# Mutating a nanobody against a Micrococcales alpha/beta hydrolase

The target, an alpha/beta hydrolase from Micrococcales: MLPTASSEAPMHVVVVPGINGSDADHWQSHWERSSTDWKRIAPASWDQPEVDDWVAALDAAVGDTKPVLVTHSLGCLVAAQWSLANAGRVAGLFLVAVPDPFGPNYPESGPRFGDDLYGRIPIPTVLATSRNDPYCTPERSREFADTWGASQIDIGPRGHINSASGLADWQEGRNLLTAFAAGLSVQG

The starting nanobody: QVQLVETGGGLVQAGGSLRLSCVASGGTSSIASIGWFRQAPGKERDFVAGIDLSSGTTYYQDSVKGRFTISRDNAKNTVYLQMNSLKPEDTAVYYCKAVMRLSRSLFAFEDVWGRGTLVTVSS

Predicted complex (target, then binder):
């Protein structure tokens, strides 16, 4: 006899990928396939992103579900901008591998952000950071976390925390999300 | 207004070396990073190498790692690209780009581009 009690409350998740989207081997895709009540944004273009398009795609995906946002790379910046204006509609932000727009290698096709990203996000926010991310120094990542009021977590030298990082379903990251979600007041 | 001038381009035999210079003038204290890009005929402009000016962190496209080195001389407001072991596929116009901070924001920026300098590597 094994009494079974679910420790996981149902929650809605909106997945926000980076530029070019997240392919089938990306940890976001692995998590999405193994989960229910998860939804991915649907912008008009993955490889020529525009801020207004991606913000609108996020807004549509959120709807009335008050989800956790699970984001990667460019998706982190989009989610932060949207959430600064829409904090009451989201339960929490799980940001992974924010790129630095001041970096010399920020993609030319990458969209420009302005002062709309500056401010504290008044909802629980985690920023998972890779020590050797080629798109963001640890120093810049800390500045983003401080600006947004995010709890920063260093996950070691995992590159850009993408398919090339060899993470597959990234169980360590999934455990972090589970712990983060357990602390949210909107579990249910 | 920041202006960027590239020099050091020219014709070189495969296996040879060139050093490119990017001299910045104007309000240079607002530059967050400087990068080198190149554009071969009929191709899109590609990132080559870059440097974050606050941390000194350097970045390289994989195809140039070990052959190219980016460095800076703050006294001269100059960023250099040392290009060694040059190959014909390195033939391109090389551009310097500065990423300018526009405000105290962590995110607002503008790109300033130089006019470019031609590098031709003959076989």
């Amino acid at each position: 006899m094994l009494p079974t009690a679910s420790s996981e409350a149902p929650m809605h998740v909106v997945v926000v990928p980076g530029i070019n989207g997240s392919d089938a081997d990306h940890w976001q895709s692995h998590w999405e396939r193994s989960s229910t009540d998860w939804k991915r944004i649907a912008p008009a273009s993955w490889d020529q992103p525009e801020v207004d398009d991606w913000v609108a795609a996020l807004d549509a995906a959120v709807g009335d579900t008050k989800p956790v946002l699970v984001t990667h790379s460019l998706g982190c910046l989009v989610a932060a901008q949207w959430s600064l204006a829409n904090a009451g509609r989201v339960a929490g932000l799980f940001l992974v591998a924010v790129p630095d727009p001041f970096g010399p290698n920020y993609p030319e096709s990458g969209p420009r952000f302005g002062d709309d990203l500056y401010g504290r996000i008044p909802i629980p926010t985690v920023l998972a950071t890779s020590r050797n991310d080629p798109y963001c120094t640890p120093e810049r990542s800390r500045e983003f976390a401080d600006t947004w009021g995010a709890s920063q977590i260093d996950i070691g030298p995992r590159g850009h925390i993408n398919s090339a990082s060899g993470l597959a379903d990234w169980q360590e990251g999934r455990n972090l999300l589970t712990a983060f979600a357990a602390g949210l007041s909107v579990q249910g | 207004q920041v202006q960027l001038v590239e020099t050091g381009g020219g014709l070189v035999q495969a296996g040879g070396s060139l050093r490119l210079s990017c001299v910045a003038s104007g309000g240079t204290s607002s530059i967050a990073s400087i990068g080198w890009f190149r554009q071969a005929p009929g191709k899109e402009r590609d990132f080559v190498a870059g440097i974050d000016l606050s941390s000194g962190t350097t970045y390289y496209q994989d195809s140039v790692k070990g052959r190219f080195t980016i460095s800076r001389d703050n006294a001269k407001n100059t960023v250099y690209l040392q290009m060694n072991s040059l190959k014909p596929e390195d033939t391109a116009v090389y551009y310097c780009k500065a990423v300018m901070r526009l405000s105290r924001s962590l995110f607002a920026f503008e790109d300033v581009w130089g006019r470019g300098t031609l590098v031709t590597v003959s076989s």

Numbering is sequential along each chain, rather than by an antibody scheme. The site comprised the target's D100–Y118 stretch, including an F102–G103–P104 loop segment, and a helical face bearing R140, E143, F144, T147 and W148.

All structures and binding effects here are computed estimates that only experiments could confirm. Each trial was compared with the baseline, the best design up to that point.

## 1. V99->W

Think of V99->W as a large downgrade to predicted binding. The CDR3 valine had rested against the target's F102, and with tryptophan the complex could not be modelled reliably. The much larger side chain probably did not fit.

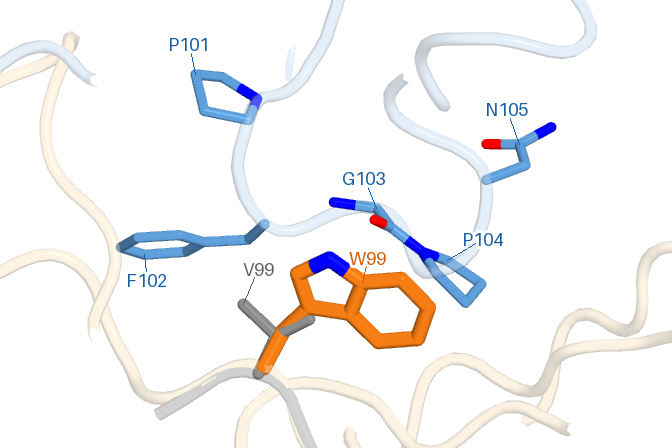
V99->W overlaid on the earlier pose near target P101–N105, with the old side chain gray, the new one orange and target residues blue. Dashes in these pictures mark polar contacts in a single prediction; the text goes by what most predictions agree on, which may be fewer bonds.

## 2. G35->A

In this model, G35->A appeared to leave the nanobody worse at binding. The CDR1 glycine had only grazed the target's P104, whereas alanine packed against it. The added contact did not explain the loss, though a methyl group may have crowded the proline.

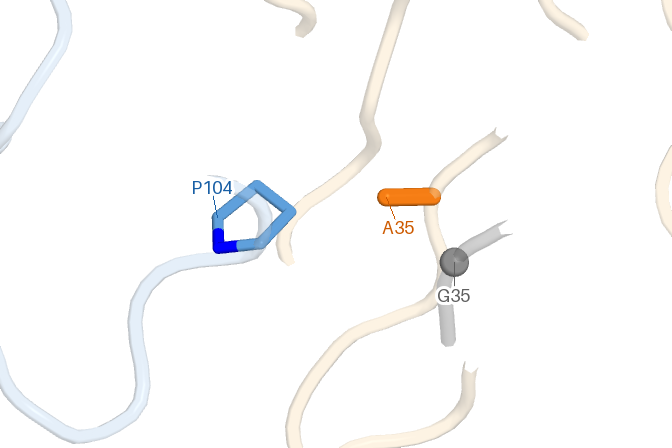
G35->A beside target P104.

## 3. L106->R

Re: L106->R, the prediction was much looser binding. This CDR3 leucine had lain against the target's E143 and T147, with its backbone hydrogen-bonded to R140. Arginine gave no dependable pose. Although E143 offered an opposite charge, the longer side chain may have fitted poorly or been repelled by R140.

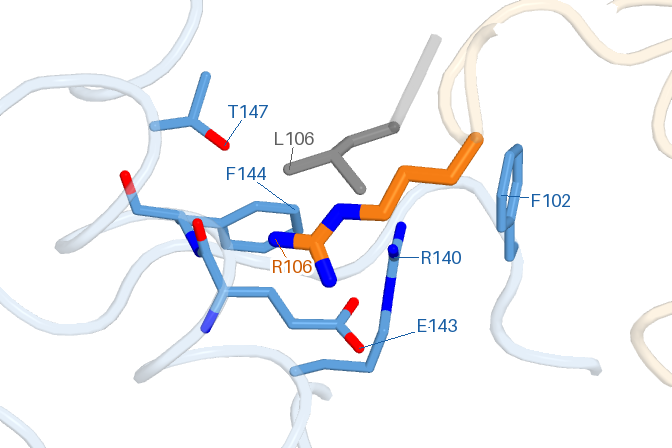
L106->R overlaid on the earlier pose near target R140, E143, F144 and T147.

## 4. S105->G

Count S105->G as an upgrade to predicted binding. The CDR3 serine had hydrogen-bonded to the target's D115, while glycine only brushed D115 and F102. Losing that bond does not explain a gain, but glycine may have let the loop bend more comfortably. G105 joined the baseline.

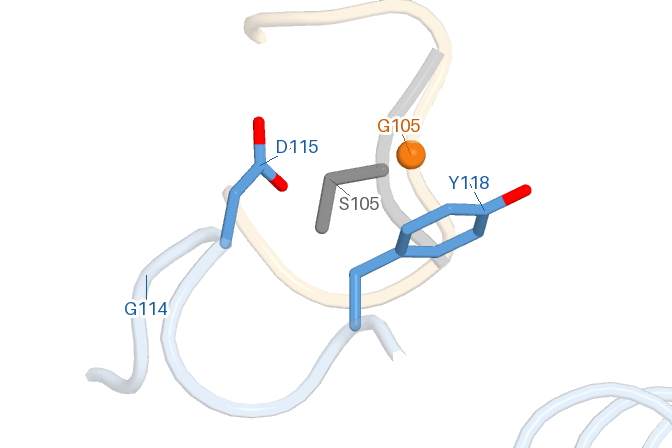
S105->G near target G114, D115 and Y118.

## 5. S54->R

In this model, S54->R appeared to improve binding. The CDR2 serine had made no consistent contact, but arginine reached the target's E143 and formed a salt bridge. That attraction seemed to outweigh its closeness to the target's positive R140. R54 was carried forward.

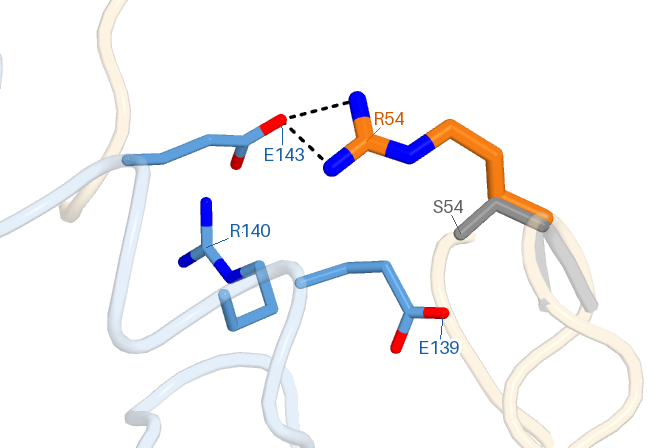
S54->R near target E139, R140 and E143.

## 6. S55->L + L106->I

Re: S55->L + L106->I, binding was predicted to loosen. In CDR2, leucine packed on the target's T137, which serine had only skimmed. In CDR3, isoleucine kept the target's Y118, E143 and the backbone bond to R140, but lost F144 and T147. Branching nearer the backbone may have suited the helix less well, although neither mutation was tested alone.

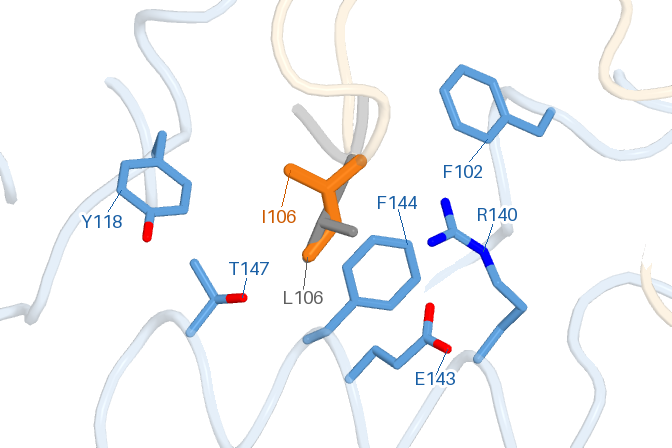
L106->I near target Y118, R140, E143, F144 and T147.

## 7. I34->G + L106->R

Think of I34->G + L106->R as a major downgrade to computed binding. I34 in CDR1 had only lightly touched the target's P104, while L106 had packed against the helical face. The variant had no trustworthy pose. R106 had done the same alone in trial 3, so this said little about glycine at 34.

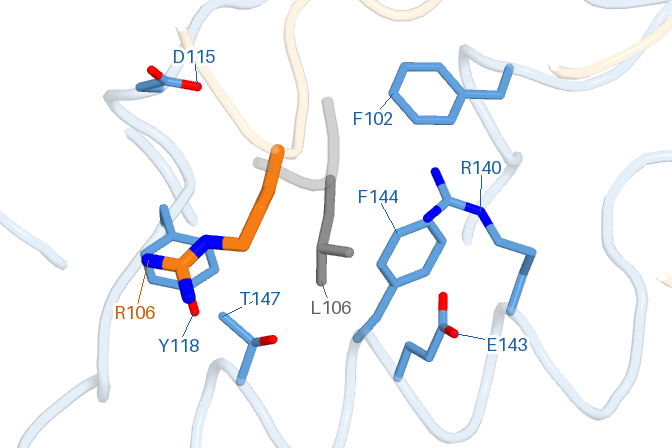
L106->R overlaid on the earlier pose near target Y118, R140, E143, F144 and T147.

## 8. G50->W + F107->T

In this model, G50->W + F107->T appeared to weaken binding. F107 in CDR3 had nestled among the target's L77, L117, F144 and W148. Threonine kept only L117 of these, instead meeting P101 and F113 and hydrogen-bonding to the D115 backbone.

In CDR2, where glycine had grazed the target's P104, tryptophan packed on G103 and P104 and hydrogen-bonded to the F102 backbone. The whole pose shifted, and the new contacts may not have repaid the lost aromatic packing.

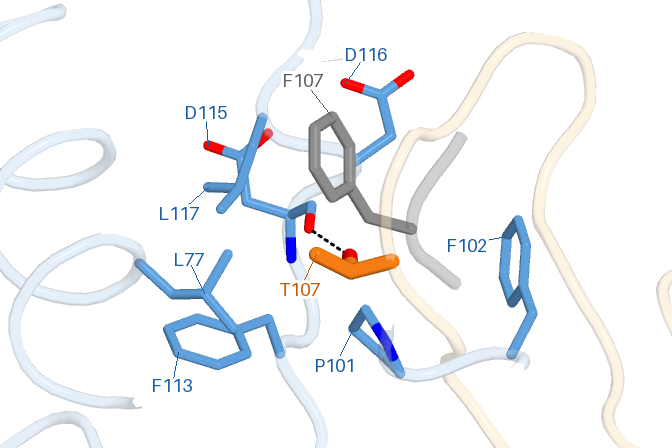
F107->T near target L77, P101, F113, D115 and L117.

## 9. R54->M + F109->W

Re: R54->M + F109->W, the prediction was far looser binding. Methionine gave up the salt bridge to the target's E143. In CDR3, tryptophan kept phenylalanine's contacts with the target's P101, F102, Y106 and R112, adding P111, F113 and a backbone bond to R112. However, the nanobody's K97 lost its hydrogen bond to the target's P104 backbone. Given trial 5, losing R54 probably contributed, but tryptophan's share was unclear.

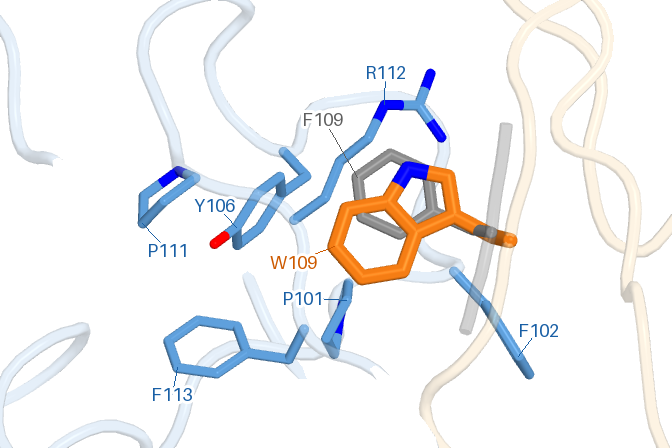
F109->W near target P101, F102, Y106 and P111–F113.

## 10. S33->R + I51->M

Take S33->R + I51->M as a steep downgrade to predicted binding. S33 in CDR1 had hydrogen-bonded to the target's F102 backbone and packed on P104, which I51 in CDR2 hardly touched. No reliable pose emerged. Arginine in the serine's close quarters was the likelier cause, though it was not isolated.

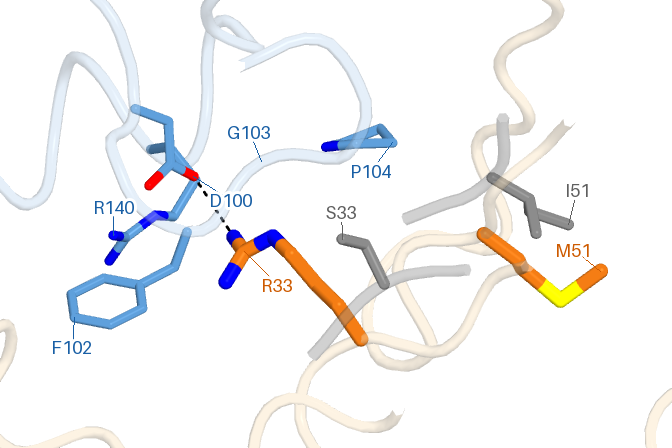
S33->R + I51->M near target D100, F102–P104 and R140.

## 11. I34->M + F109->A

In this model, I34->M + F109->A appeared to strengthen binding. Methionine, like isoleucine, only brushed the target's P104. Alanine kept the target's F102 but let go of P101, Y106 and R112. Elsewhere, the nanobody's F107 gained the target's Y118, and its K97 came near the like-charged R112. Less bulk may have let CDR3 settle better, but neither mutation could be credited alone. Both entered the baseline.

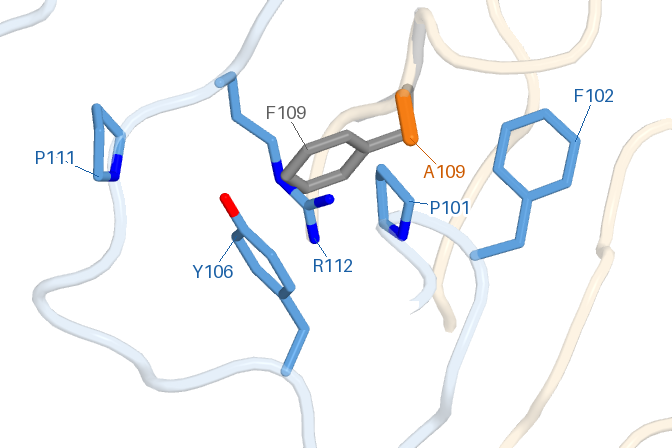
F109->A near target P101, F102, Y106 and R112.

## 12. F107->Y

Re: F107->Y, binding was predicted to be far weaker. Phenylalanine had packed among the target's L117, Y118, F144 and W148, whereas tyrosine merely grazed R112–G114. The nanobody also lost its R45 salt bridge to the target's E108, its S103 hydrogen bond to D115 and its L106 backbone bond to R140. The hydrophobic pocket probably could not accommodate the hydroxyl.

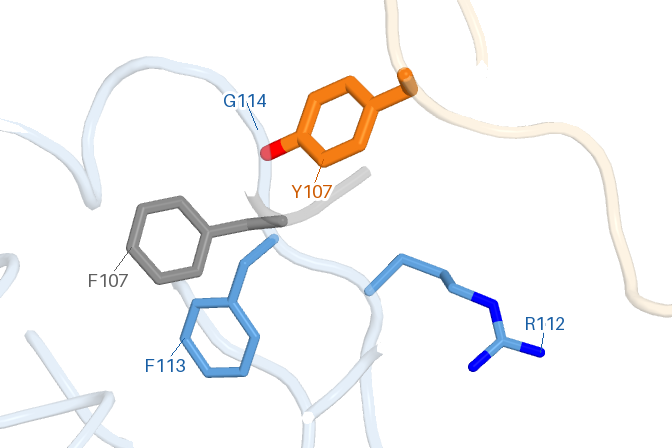
F107->Y near target R112–G114, with the old binder overlaid on the new pose.

## 13. A109->R + D111->N

Think of A109->R + D111->N as a large downgrade to modelled binding. Beyond alanine's contact with the target's F102, arginine added P101, Y106 and hydrogen bonds to P101 and R112. Neutral asparagine, also in CDR3, lost aspartate's salt bridge to the target's R112. The nanobody's K97 replaced R45 as the partner of target E108, and its F107 traded Y118 for P101. Either the lost charge or the added bulk could have been responsible.

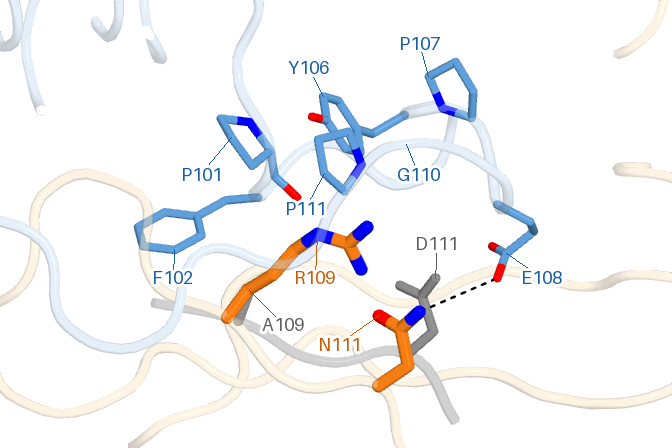
A109->R + D111->N near target P101, F102, Y106 and E108.

## 14. S33->D

In this model, S33->D appeared to leave the nanobody far worse at binding, with no credible pose. Serine's hydroxyl can donate a hydrogen bond to a backbone such as that of the target's F102, which aspartate normally cannot. Together with trial 10, this suggested a need for something small and uncharged.

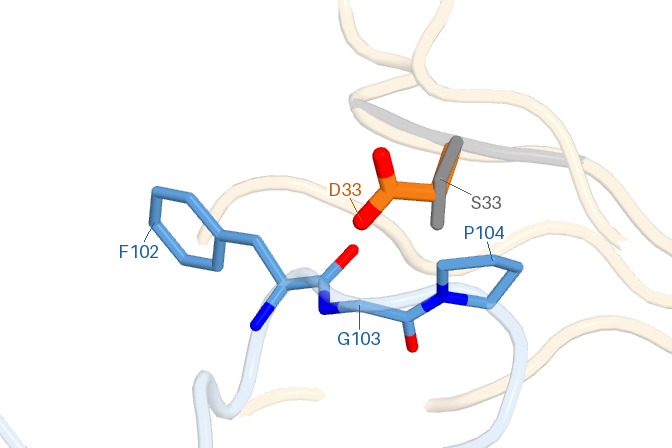
S33->D overlaid on the earlier pose near target F102–P104.

## 15. G50->S + F107->L

Re: G50->S + F107->L, the prediction was much looser binding, and the nanobody could not be placed with confidence. Serine added a polar group beside the target's P104, and leucine removed the ring that had met L117, Y118, F144 and W148. Given trial 12, the pocket may have needed phenylalanine's shape, although serine could also have contributed.

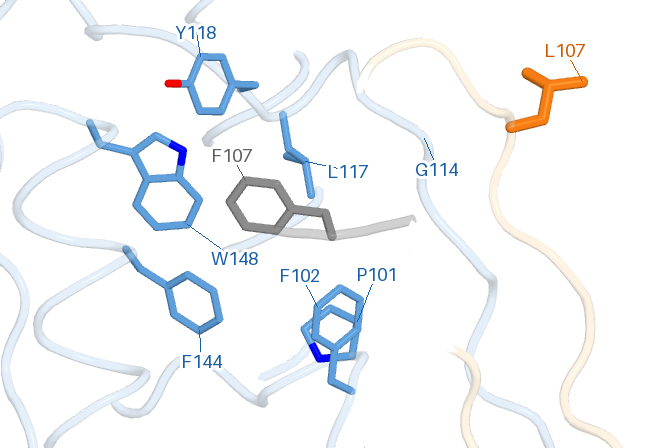
F107->L overlaid on the earlier pose near target L117, Y118, F144 and W148.

## 16. Y59->D

Count Y59->D as a major downgrade to predicted binding. The CDR2 tyrosine had packed against the target's P104 and P134, and aspartate left the pose uncertain. Prolines pack well against aromatic rings, a surface that a short, charged side chain probably could not replace.

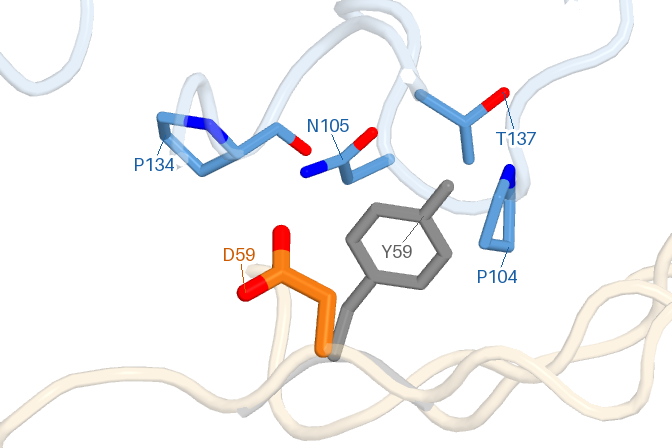
Y59->D overlaid on the earlier pose near target P104, N105, P134 and T137.

## The best design and what the target wants

The best design came from trial 11 and carried I34->M + S54->R + S105->G + F109->A. It was predicted to bind far better than the start, with a confidently modelled interface.

Its sequence: QVQLVETGGGLVQAGGSLRLSCVASGGTSSIASMGWFRQAPGKERDFVAGIDLRSGTTYYQDSVKGRFTISRDNAKNTVYLQMNSLKPEDTAVYYCKAVMRLSRGLFAAEDVWGRGTLVTVSS

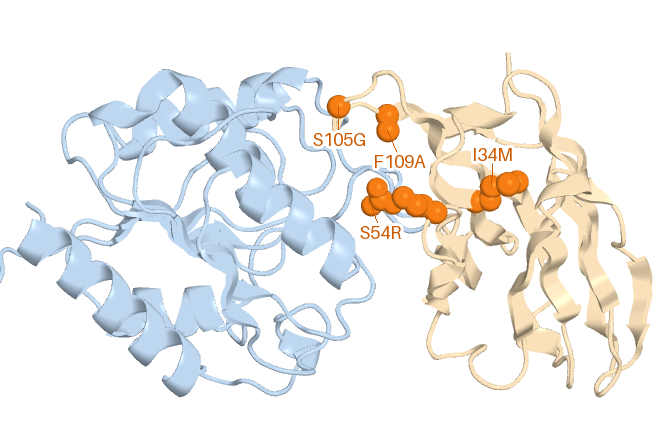
The whole final complex, with the target pale blue, the nanobody pale orange and side chains that differ from the start as orange spheres.

The predictions favored phenylalanine at nanobody position 107, in the target's L117/Y118/F144/W148 pocket, and leucine at 106 against the helix. Around the target's F102–P104, they favored small, uncharged residues at nanobody positions 33 and 35, a compact hydrophobic one at 99 and an aromatic ring at 59.

Charge paid off in the model where it had a partner: the nanobody's R54 ended up bridging the target's E139 and E143. Its R45 and D111 paired with the target's E108 and R112, though neither was mutated alone. Glycine was preferred to serine at nanobody position 105, and alanine at 109 was favored in combination with M34.

The predictions argued against extra bulk at nanobody positions 35 and 99, charge at 33, 59 or 106, and a hydroxyl on the ring at 107. Extra contacts alone were a poor guide to predicted binding.